The target is the penicillinase repressor from Enterococcus.

Target sequence: MKITNKELEILQILWASETALNAKQISEFKEGMIMSTVQTTLRKLLQKELIRVDDIIYSGTVLSRTFAPTLTQEAFIAMQYQNLSIANFVSHLLKNKKSKENDQELKEVYEILKEKTEGK

Starting nanobody binder, numbered sequentially rather than by an antibody scheme: QVQLVESGGGLVQAEGSLRLSCLVSGDVLSLYAMGWYRQAPGKQREFVARIGIRDRTSYADSVRGRFTISKDNSKKTLYLQMGSLQPEDTAVYYCRLEGPGGYWGQGTQVTVSS

Computed backbone of the complex, before any changes:
């Protein structure tokens, strides 16, 4: 699936947020984000089903829609890059982490692989 | 492909309760938002409830406070607990895996009699 740099930027804001955000809140994440561009980009992301309306809240005296992603960042990456070597990708990710963080993530990866190979 | 199978529908009297289940083929409940939708005869399919990728729940105003969405990742099952049911809740209920090219279940009929 093809997405623009602006679409990816807004997705990254939404993935990093603990809560759903409205267009005003999204535009406030970085200087130079233009409200009309944010609103247009949100419409495109809705059409692509990468986000959904989460709730309707007051923004000042008017109602506004909040947005949340429909999938995790990891699910999006897996959808975009289906030809990745799993071994190479994991190897490169682990090289960039500190050893204690590597130990915990490595154990989690090991359990996933064990379940897949021993589960048939 | 991912398959979704709803169950738990049936005939119930007004003010009654039902619990719908949606069994999901695949380990996707932690990766995608999941939702319940419904379609009454002659009407368009409408949103009922959603559980997001961070487990935040959202509800249509018409069901807020009466319905509860939840999931159990180990059982690969999405749930809709429906309470204080009214005849206006009569519809076919569909579960959905959200996201691009999302999947729909076949639906389960809920009929609320007065």
């Amino acid at each position: 699936m093809k997405i623009t740099n602006k679409e990816l930027e807004i997705l990254q804001i939404l993935w990093a947020s603990e809560t759903a955000l409205n267009a005003k809140q999204i535009s406030e994440f970085k200087e130079g984000m233009i409200m009309s561009t944010v609103q247009t980009t949100l419409r495109k992301l809705l059409q692509k089903e990468l986000i959904r309306v989460d709730d309707i809240i007051y923004s000042g005296t008017v109602l506004s829609r909040t947005f949340a992603p429909t999938l995790t960042q990891e699910a999006f990456i897996a959808m975009q890059y289906q030809n990745l070597s799993i071994a190479n990708f994991v190897s490169h990710l682990l090289k960039n982490k500190k050893s204690k963080e590597n130990d915990q993530e490595l154990k989690e990866v090991y359990e996933i692989l064990k379940e897949k190979t021993e589960g048939k | 492909q991912v398959q979704l199978v709803e169950s738990g529908g049936g005939l119930v009297q007004a003010e009654g309760s039902l619990r719908l289940s949606c069994l999901v083929s695949g380990d996707v409940l932690s990766l995608y938002a999941m939702g319940w939708y419904r379609q009454a005869p002659g009407k368009q399919r409408e949103f009922v409830a959603r559980i997001g990728i961070r487990d935040r729940t959202s509800y249509a105003d018409s069901v807020r406070g009466r319905f509860t969405i939840s999931k159990d990742n180990s059982k690969k099952t999405l749930y809709l607990q429906m309470g204080s049911l009214q005849p206006e809740d009569t519809a076919v209920y569909y579960c959905r895996l959200e996201g691009p090219g999302g999947y729909w279940g076949q639906g389960t009929q809920v009929t609320v009699s007065s």

Every structure and binding outcome here is a computational prediction, and none has been measured.

Trial 1 makes T57A+S58A+G99S in the starting binder, the initial parent. In CDR2, Thr57 has no stable contact and Ser58 hydrogen-bonds to target Asp54, including its backbone; Gly99 in CDR3 grazes target Glu49 and Thr70. Given these mutations, binding is expected to be greatly diminished. No reliable pose emerges. Alanine lacks the serine hydroxyl, which may contribute, but the three effects cannot be separated.

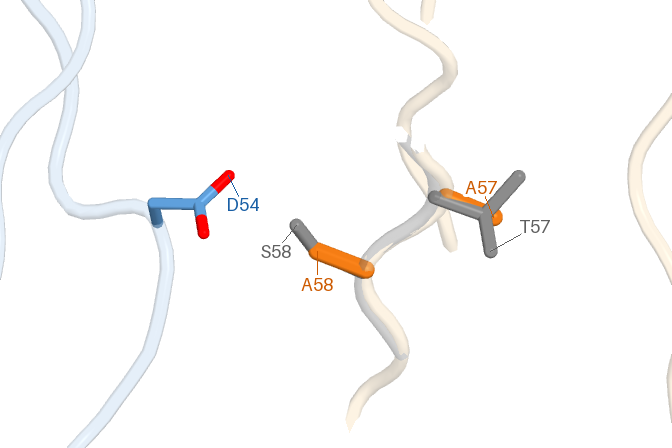
S58A and T57A near target Asp54, with old side chains in gray, new ones in orange and target residues in blue. Only one of the repeated predictions is pictured each time, with dashes for its possible hydrogen bonds; the text counts only contacts that most of the models share.

Trial 2 makes S30Y+G99F. Ser30 in CDR1 only brushes target Thr72, and Gly99 lies lightly against target Glu49 and Thr70. The predicted effect is that binding gets much weaker. Tyr30 adds little, and although Phe99 packs against target Met79, binder Ile53, Ser58 and Glu98 each lose a contact. The added bulk may shift the neighboring loops.

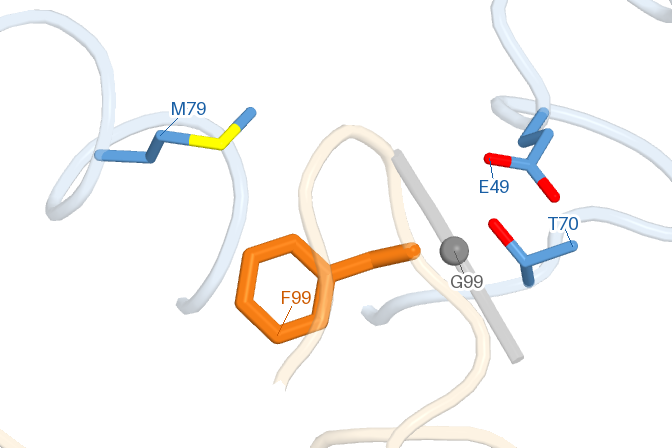
G99F with target Glu49, Thr70 and Met79.

Trial 3 makes G99Y+G101N in CDR3, where Gly99 has only marginal contacts and the Gly101 backbone hydrogen-bonds to target Glu49. If both are made, modelled binding is far poorer. The binder adopts another pose, with Tyr99 against target Gln12, Ile13 and Lys30, hydrogen-bonded to the first, and Asn101 without a lasting partner. The original fit may depend on the small size or flexibility of glycine.

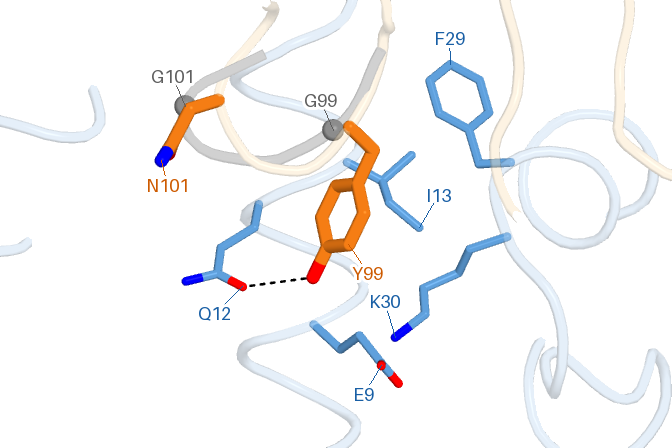
G99Y and G101N with target Glu9, Gln12, Ile13, Phe29 and Lys30, the parent overlaid on the variant's pose.

Trial 4 makes L31M+R56N+E98A, one in each CDR. Leu31 shares a backbone hydrogen bond with target Thr72, Arg56 forms salt bridges with target Asp54 and Asp55, and Glu98 pairs with target Arg52 while resting on Thr70. The binder bearing them is predicted to underperform the parent badly. Its placement is uncertain, plausibly because two complementary charges disappear together.

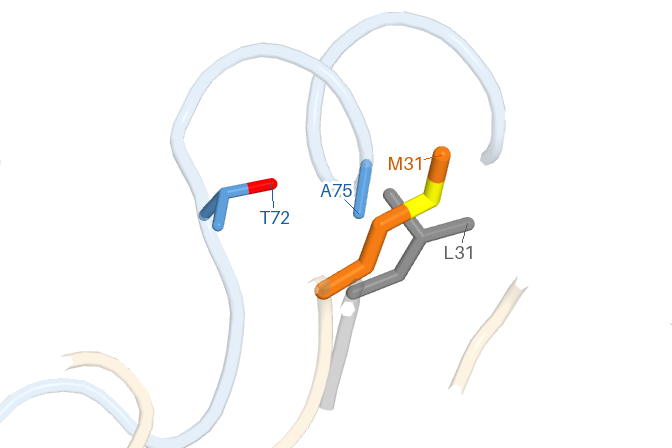
L31M with target Thr72 and Ala75.

Trial 5 makes S58D+R96A. Ser58 hydrogen-bonds to target Asp54, and Arg96 in CDR3 forms a salt bridge with target Glu49, though close to the like-charged Arg52. Given this pair, computed binding is sharply diminished. Asp58 scarcely reaches target Asp54, Ala96 holds nothing, and binder Glu98 leaves target Thr70. An acid beside an acid and the loss of a partner for Glu49 are both likely costs.

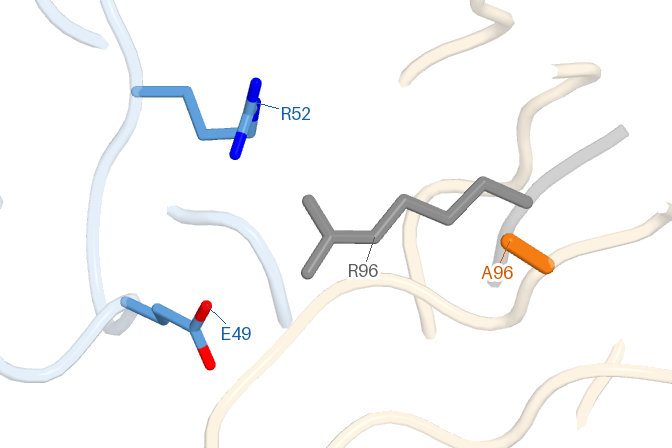
R96A with target Glu49 and Arg52.

Trial 6 makes E98L+P100G. Glu98 contacts target Arg52 and Thr70, while Pro100 nestles against target Met1, Glu49, Leu50 and Met79. The expected effect is much weaker binding. No dependable complex is obtained. Removing a charge and loosening the loop could each be responsible.

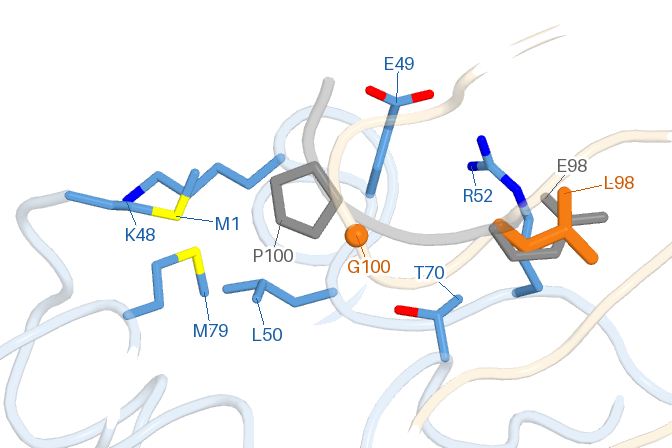
P100G and E98L with target Glu49, Leu50, Arg52, Thr70 and Met79, overlaid on the parent's pose.

Trial 7 makes I53G+G99S. Ile53 in CDR2 packs against target Pro69, Leu71 and Thr72, whereas Gly99 hardly touches the target. If these are made, binding is predicted to be far poorer. The binder finds no settled position. Glycine would leave that largely nonpolar patch uncovered, although G99S, shared with trial 1, may also matter.

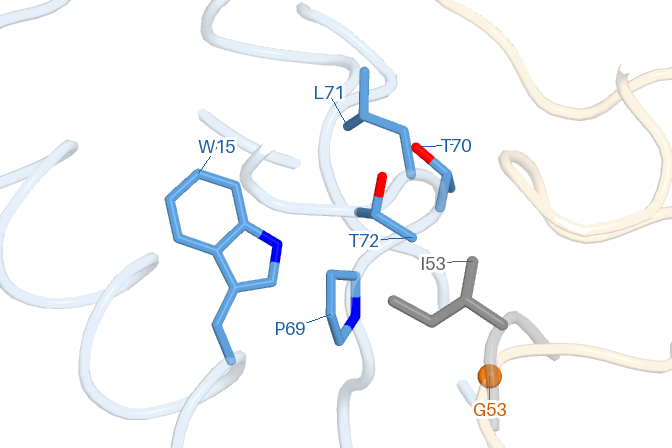
I53G with target Pro69, Leu71 and Thr72, overlaid on the parent's pose.

Trial 8 makes R96K+E98K, at the residues that pair with target Glu49 and Arg52, respectively. The binder bearing both falls far below the parent in predicted binding. Its pose is unresolved. Lys96 keeps the original charge, but Lys98 would put a positive group near target Arg52, making repulsion a reasonable suspect.

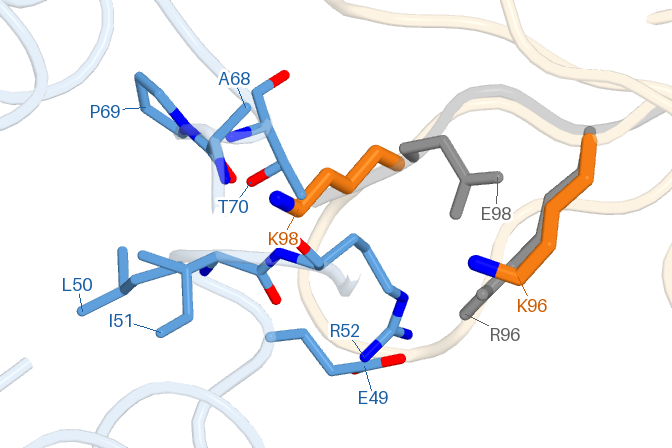
E98K and R96K with target Glu49, Arg52 and Thr70, overlaid on the parent's pose.

Trial 9 makes Y32M+R50D+S58Y. Tyr32 in CDR1 rests on target Leu71 and Ala75. Arg50 in CDR2 hydrogen-bonds to the backbone of target Val53 but presses against the like-charged Arg52, and Ser58 bonds to target Asp54. Given these mutations, binding is expected to improve, and this variant becomes the parent.

Asp50 now forms a salt bridge with target Arg52, Tyr58 lies across target Val53, Asp55 and Ile56, and Met32 makes only slight contact. Binder Arg54, Arg56 and Gly99 gain backbone-mediated hydrogen bonds with target Leu14, Arg52 and Glu49, respectively. Binder Glu98 gives up its salt bridge, Ile53 leaves target Pro69, and Arg96 no longer crowds target Arg52. Turning repulsion into attraction and covering the target strand with a ring probably outweigh the losses, though no mutation is tested alone.

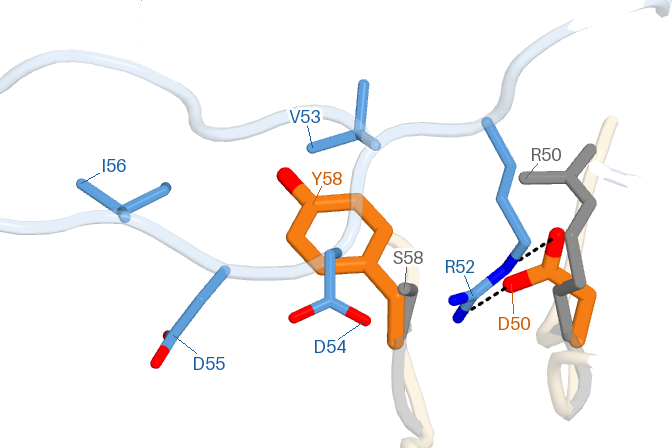
S58Y and R50D with target Arg52 through Ile56, the earlier binder overlaid on the variant's pose.

Trial 10 makes M32D+Y58S in the new parent. Met32 skims target Thr70 and Leu71, and Tyr58 covers target Val53, Asp55 and Ile56. The modelled effect is that binding gets much weaker. No convincing pose remains. Serine gives up the ring's packing, but it was compatible with the starting pose, so a charge at 32 near target Leu71 may be a substantial part of the cost.

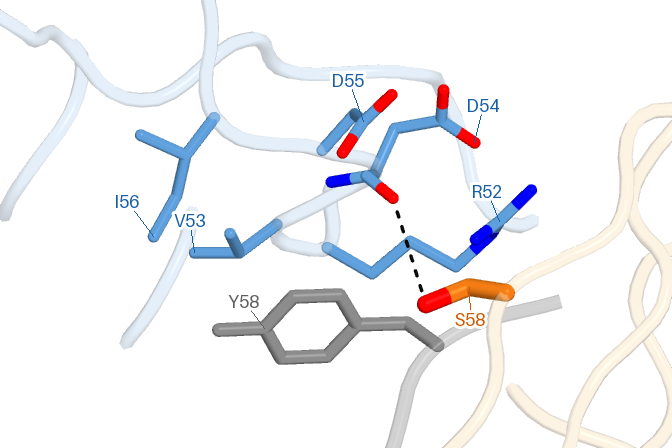
Y58S with target Arg52 through Ile56.

Trial 11 makes G99D+P100I. The Gly99 backbone hydrogen-bonds to target Glu49, and Pro100 sits against target Met1, Leu50 and Met79. If both are made, computed binding is far poorer. The complex is poorly defined. Aspartate could repel target Glu49, and either larger residue could distort the CDR3 turn.

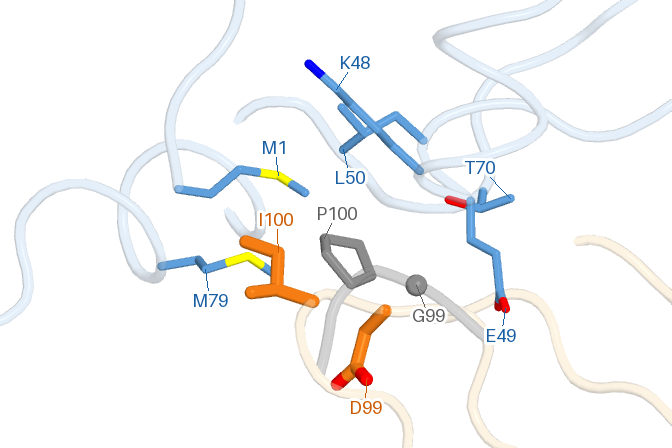
P100I and G99D with target Met1, Glu49, Leu50 and Met79, overlaid on the parent's pose.

Trial 12 makes A33T+E98D. Ala33 in CDR1 packs on target Thr70 and shares a backbone hydrogen bond with it; Glu98 now only grazes target Glu49, Arg52 and Thr70. The binder bearing this pair is predicted to underperform the parent. Thr33 keeps its contacts, adds a bond to the Thr70 backbone and reaches target Arg52, but Asp98 sits near the like-charged target Glu49. Binder Gly99 loses its bond to Glu49 and Tyr58 leaves target Ile56, so the local gain appears to be outweighed.

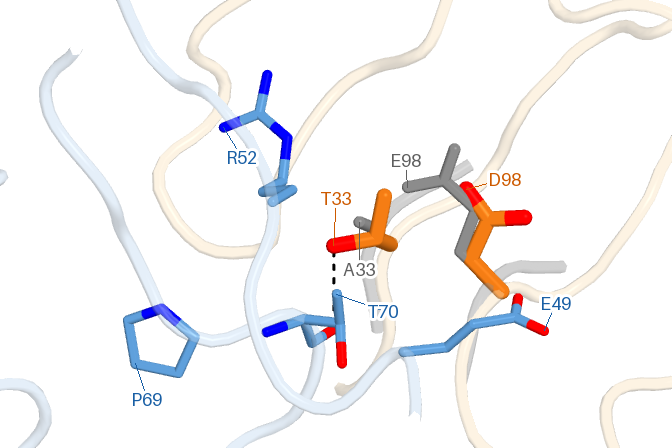
A33T and E98D with target Glu49, Arg52, Pro69 and Thr70.

Trial 13 makes L31F+Y58L+P100L. Leu31 bonds through its backbone to target Thr72, Tyr58 spans target Val53, Asp55 and Ile56, and Pro100 meets target Met1, Leu50 and Met79. Given these mutations, modelled binding is diminished. Phe31 keeps the bond and adds packing on target Thr72, while binder Met32 and Glu98 settle onto target Leu71 and Thr70. However, Leu58 retains only target Val53 and Leu100 only target Met79. Leucine seems a poor substitute for the broad ring at 58, though its share of the loss is unknown.

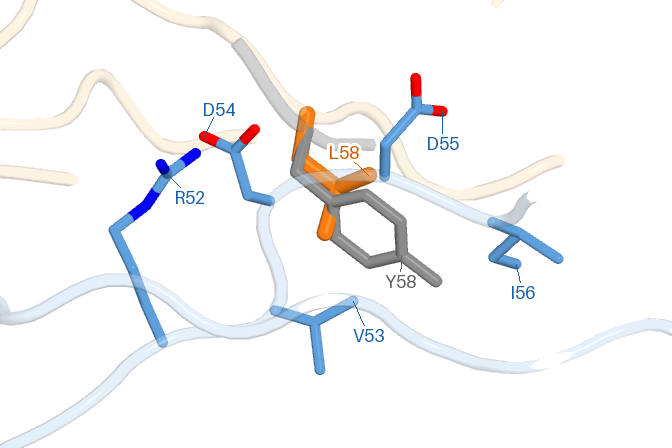
Y58L with target Arg52 through Ile56.

Trial 14 makes L31I+I51G+R56T. Leu31 bonds to target Thr72, Ile51 in CDR2 brushes target Arg52, and Arg56 combines a backbone bond to Arg52 with salt bridges to target Asp54 and Asp55. The predicted effect is much weaker binding. The binder cannot be placed reliably. As in trial 4, the acidic pair loses its arginine, and Gly51 may also destabilize CDR2.

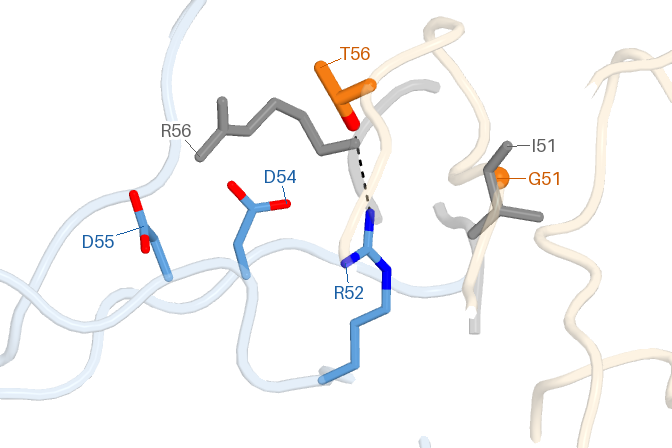
R56T and I51G with target Arg52, Asp54 and Asp55.

Trial 15 makes I53V+Y58E+G99R. Ile53 packs on target Leu71 and Thr72, Tyr58 covers the target strand around Asp55, and Gly99 bonds to target Glu49. If these are made, binding is expected to be far poorer. No trustworthy pose results. Valine shortens a nonpolar contact, glutamate approaches an acidic patch and arginine may crowd the turn; any could contribute.

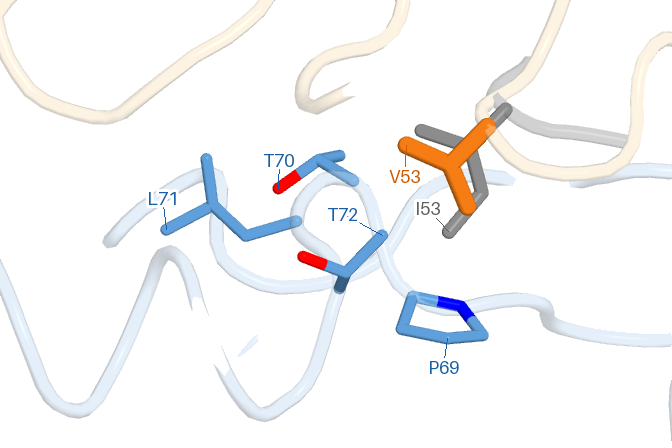
I53V with target Pro69 through Thr72.

Trial 16 makes R96H+P100G. Arg96 forms a salt bridge with target Glu49, and Pro100 contacts target Met1, Leu50 and Met79. The binder bearing both is predicted to outperform the parent and replaces it. His96 hydrogen-bonds to and packs against target Glu49, while Gly100 only brushes target Met79. Binder Glu98 rests on target Thr70, and the Gly99 bond to Glu49 becomes backbone to backbone. A more compact residue at 96 and a more flexible turn may let CDR3 seat better. P100G also appeared in trial 6, so its effect may depend on context, or E98L may explain that loss.

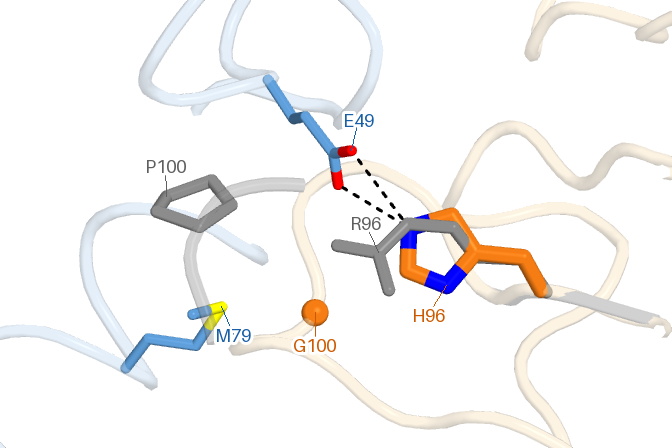
P100G and R96H with target Glu49 and Met79, the earlier binder overlaid on the variant's pose.

The best design overall carries Y32M+R50D+S58Y+R96H+P100G. It has a confidently modelled interface and is predicted to bind better than the starting nanobody.

Final sequence: QVQLVESGGGLVQAEGSLRLSCLVSGDVLSLMAMGWYRQAPGKQREFVADIGIRDRTYYADSVRGRFTISKDNSKKTLYLQMGSLQPEDTAVYYCHLEGGGGYWGQGTQVTVSS

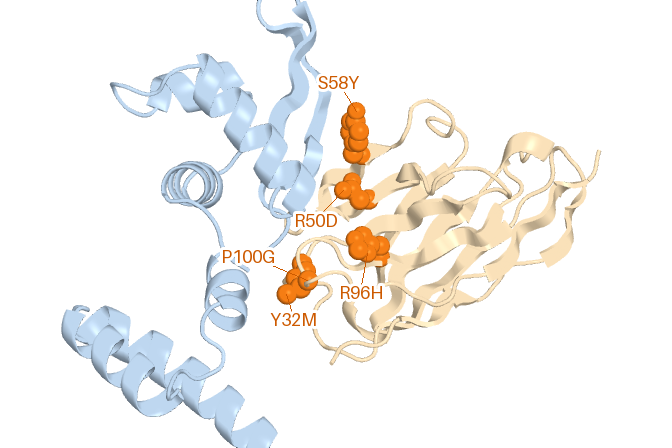
The whole final complex, with the target in pale blue, the binder in pale orange and side chains that differ from the start as orange spheres.

The predictions favor a binder whose CDR2 complements the target strand from Arg52 to Ile56: an acid at 50 for Arg52, an arginine at 56 for Asp54 and Asp55, and a broad aromatic side chain at 58. Nonpolar Ile53 covers target Leu71 and Thr72, and binder Arg54 reaches the backbone of target Leu14 and Ser17. In CDR1, positions 31 and 33 hold target Thr72 and Thr70 through backbone hydrogen bonds. In CDR3, the favored arrangement is a hydrogen-bonding histidine at 96 for target Glu49, glutamate at 98 against target Thr70, and glycines at 99 and 100.

The predictions disfavor like charges beside target Glu49, Arg52 or Asp54, trimming binder Ile53 or Arg56, and replacing Glu98 or Gly99. Because every trial combines mutations, these preferences are inferences from combinations rather than established effects of single residues.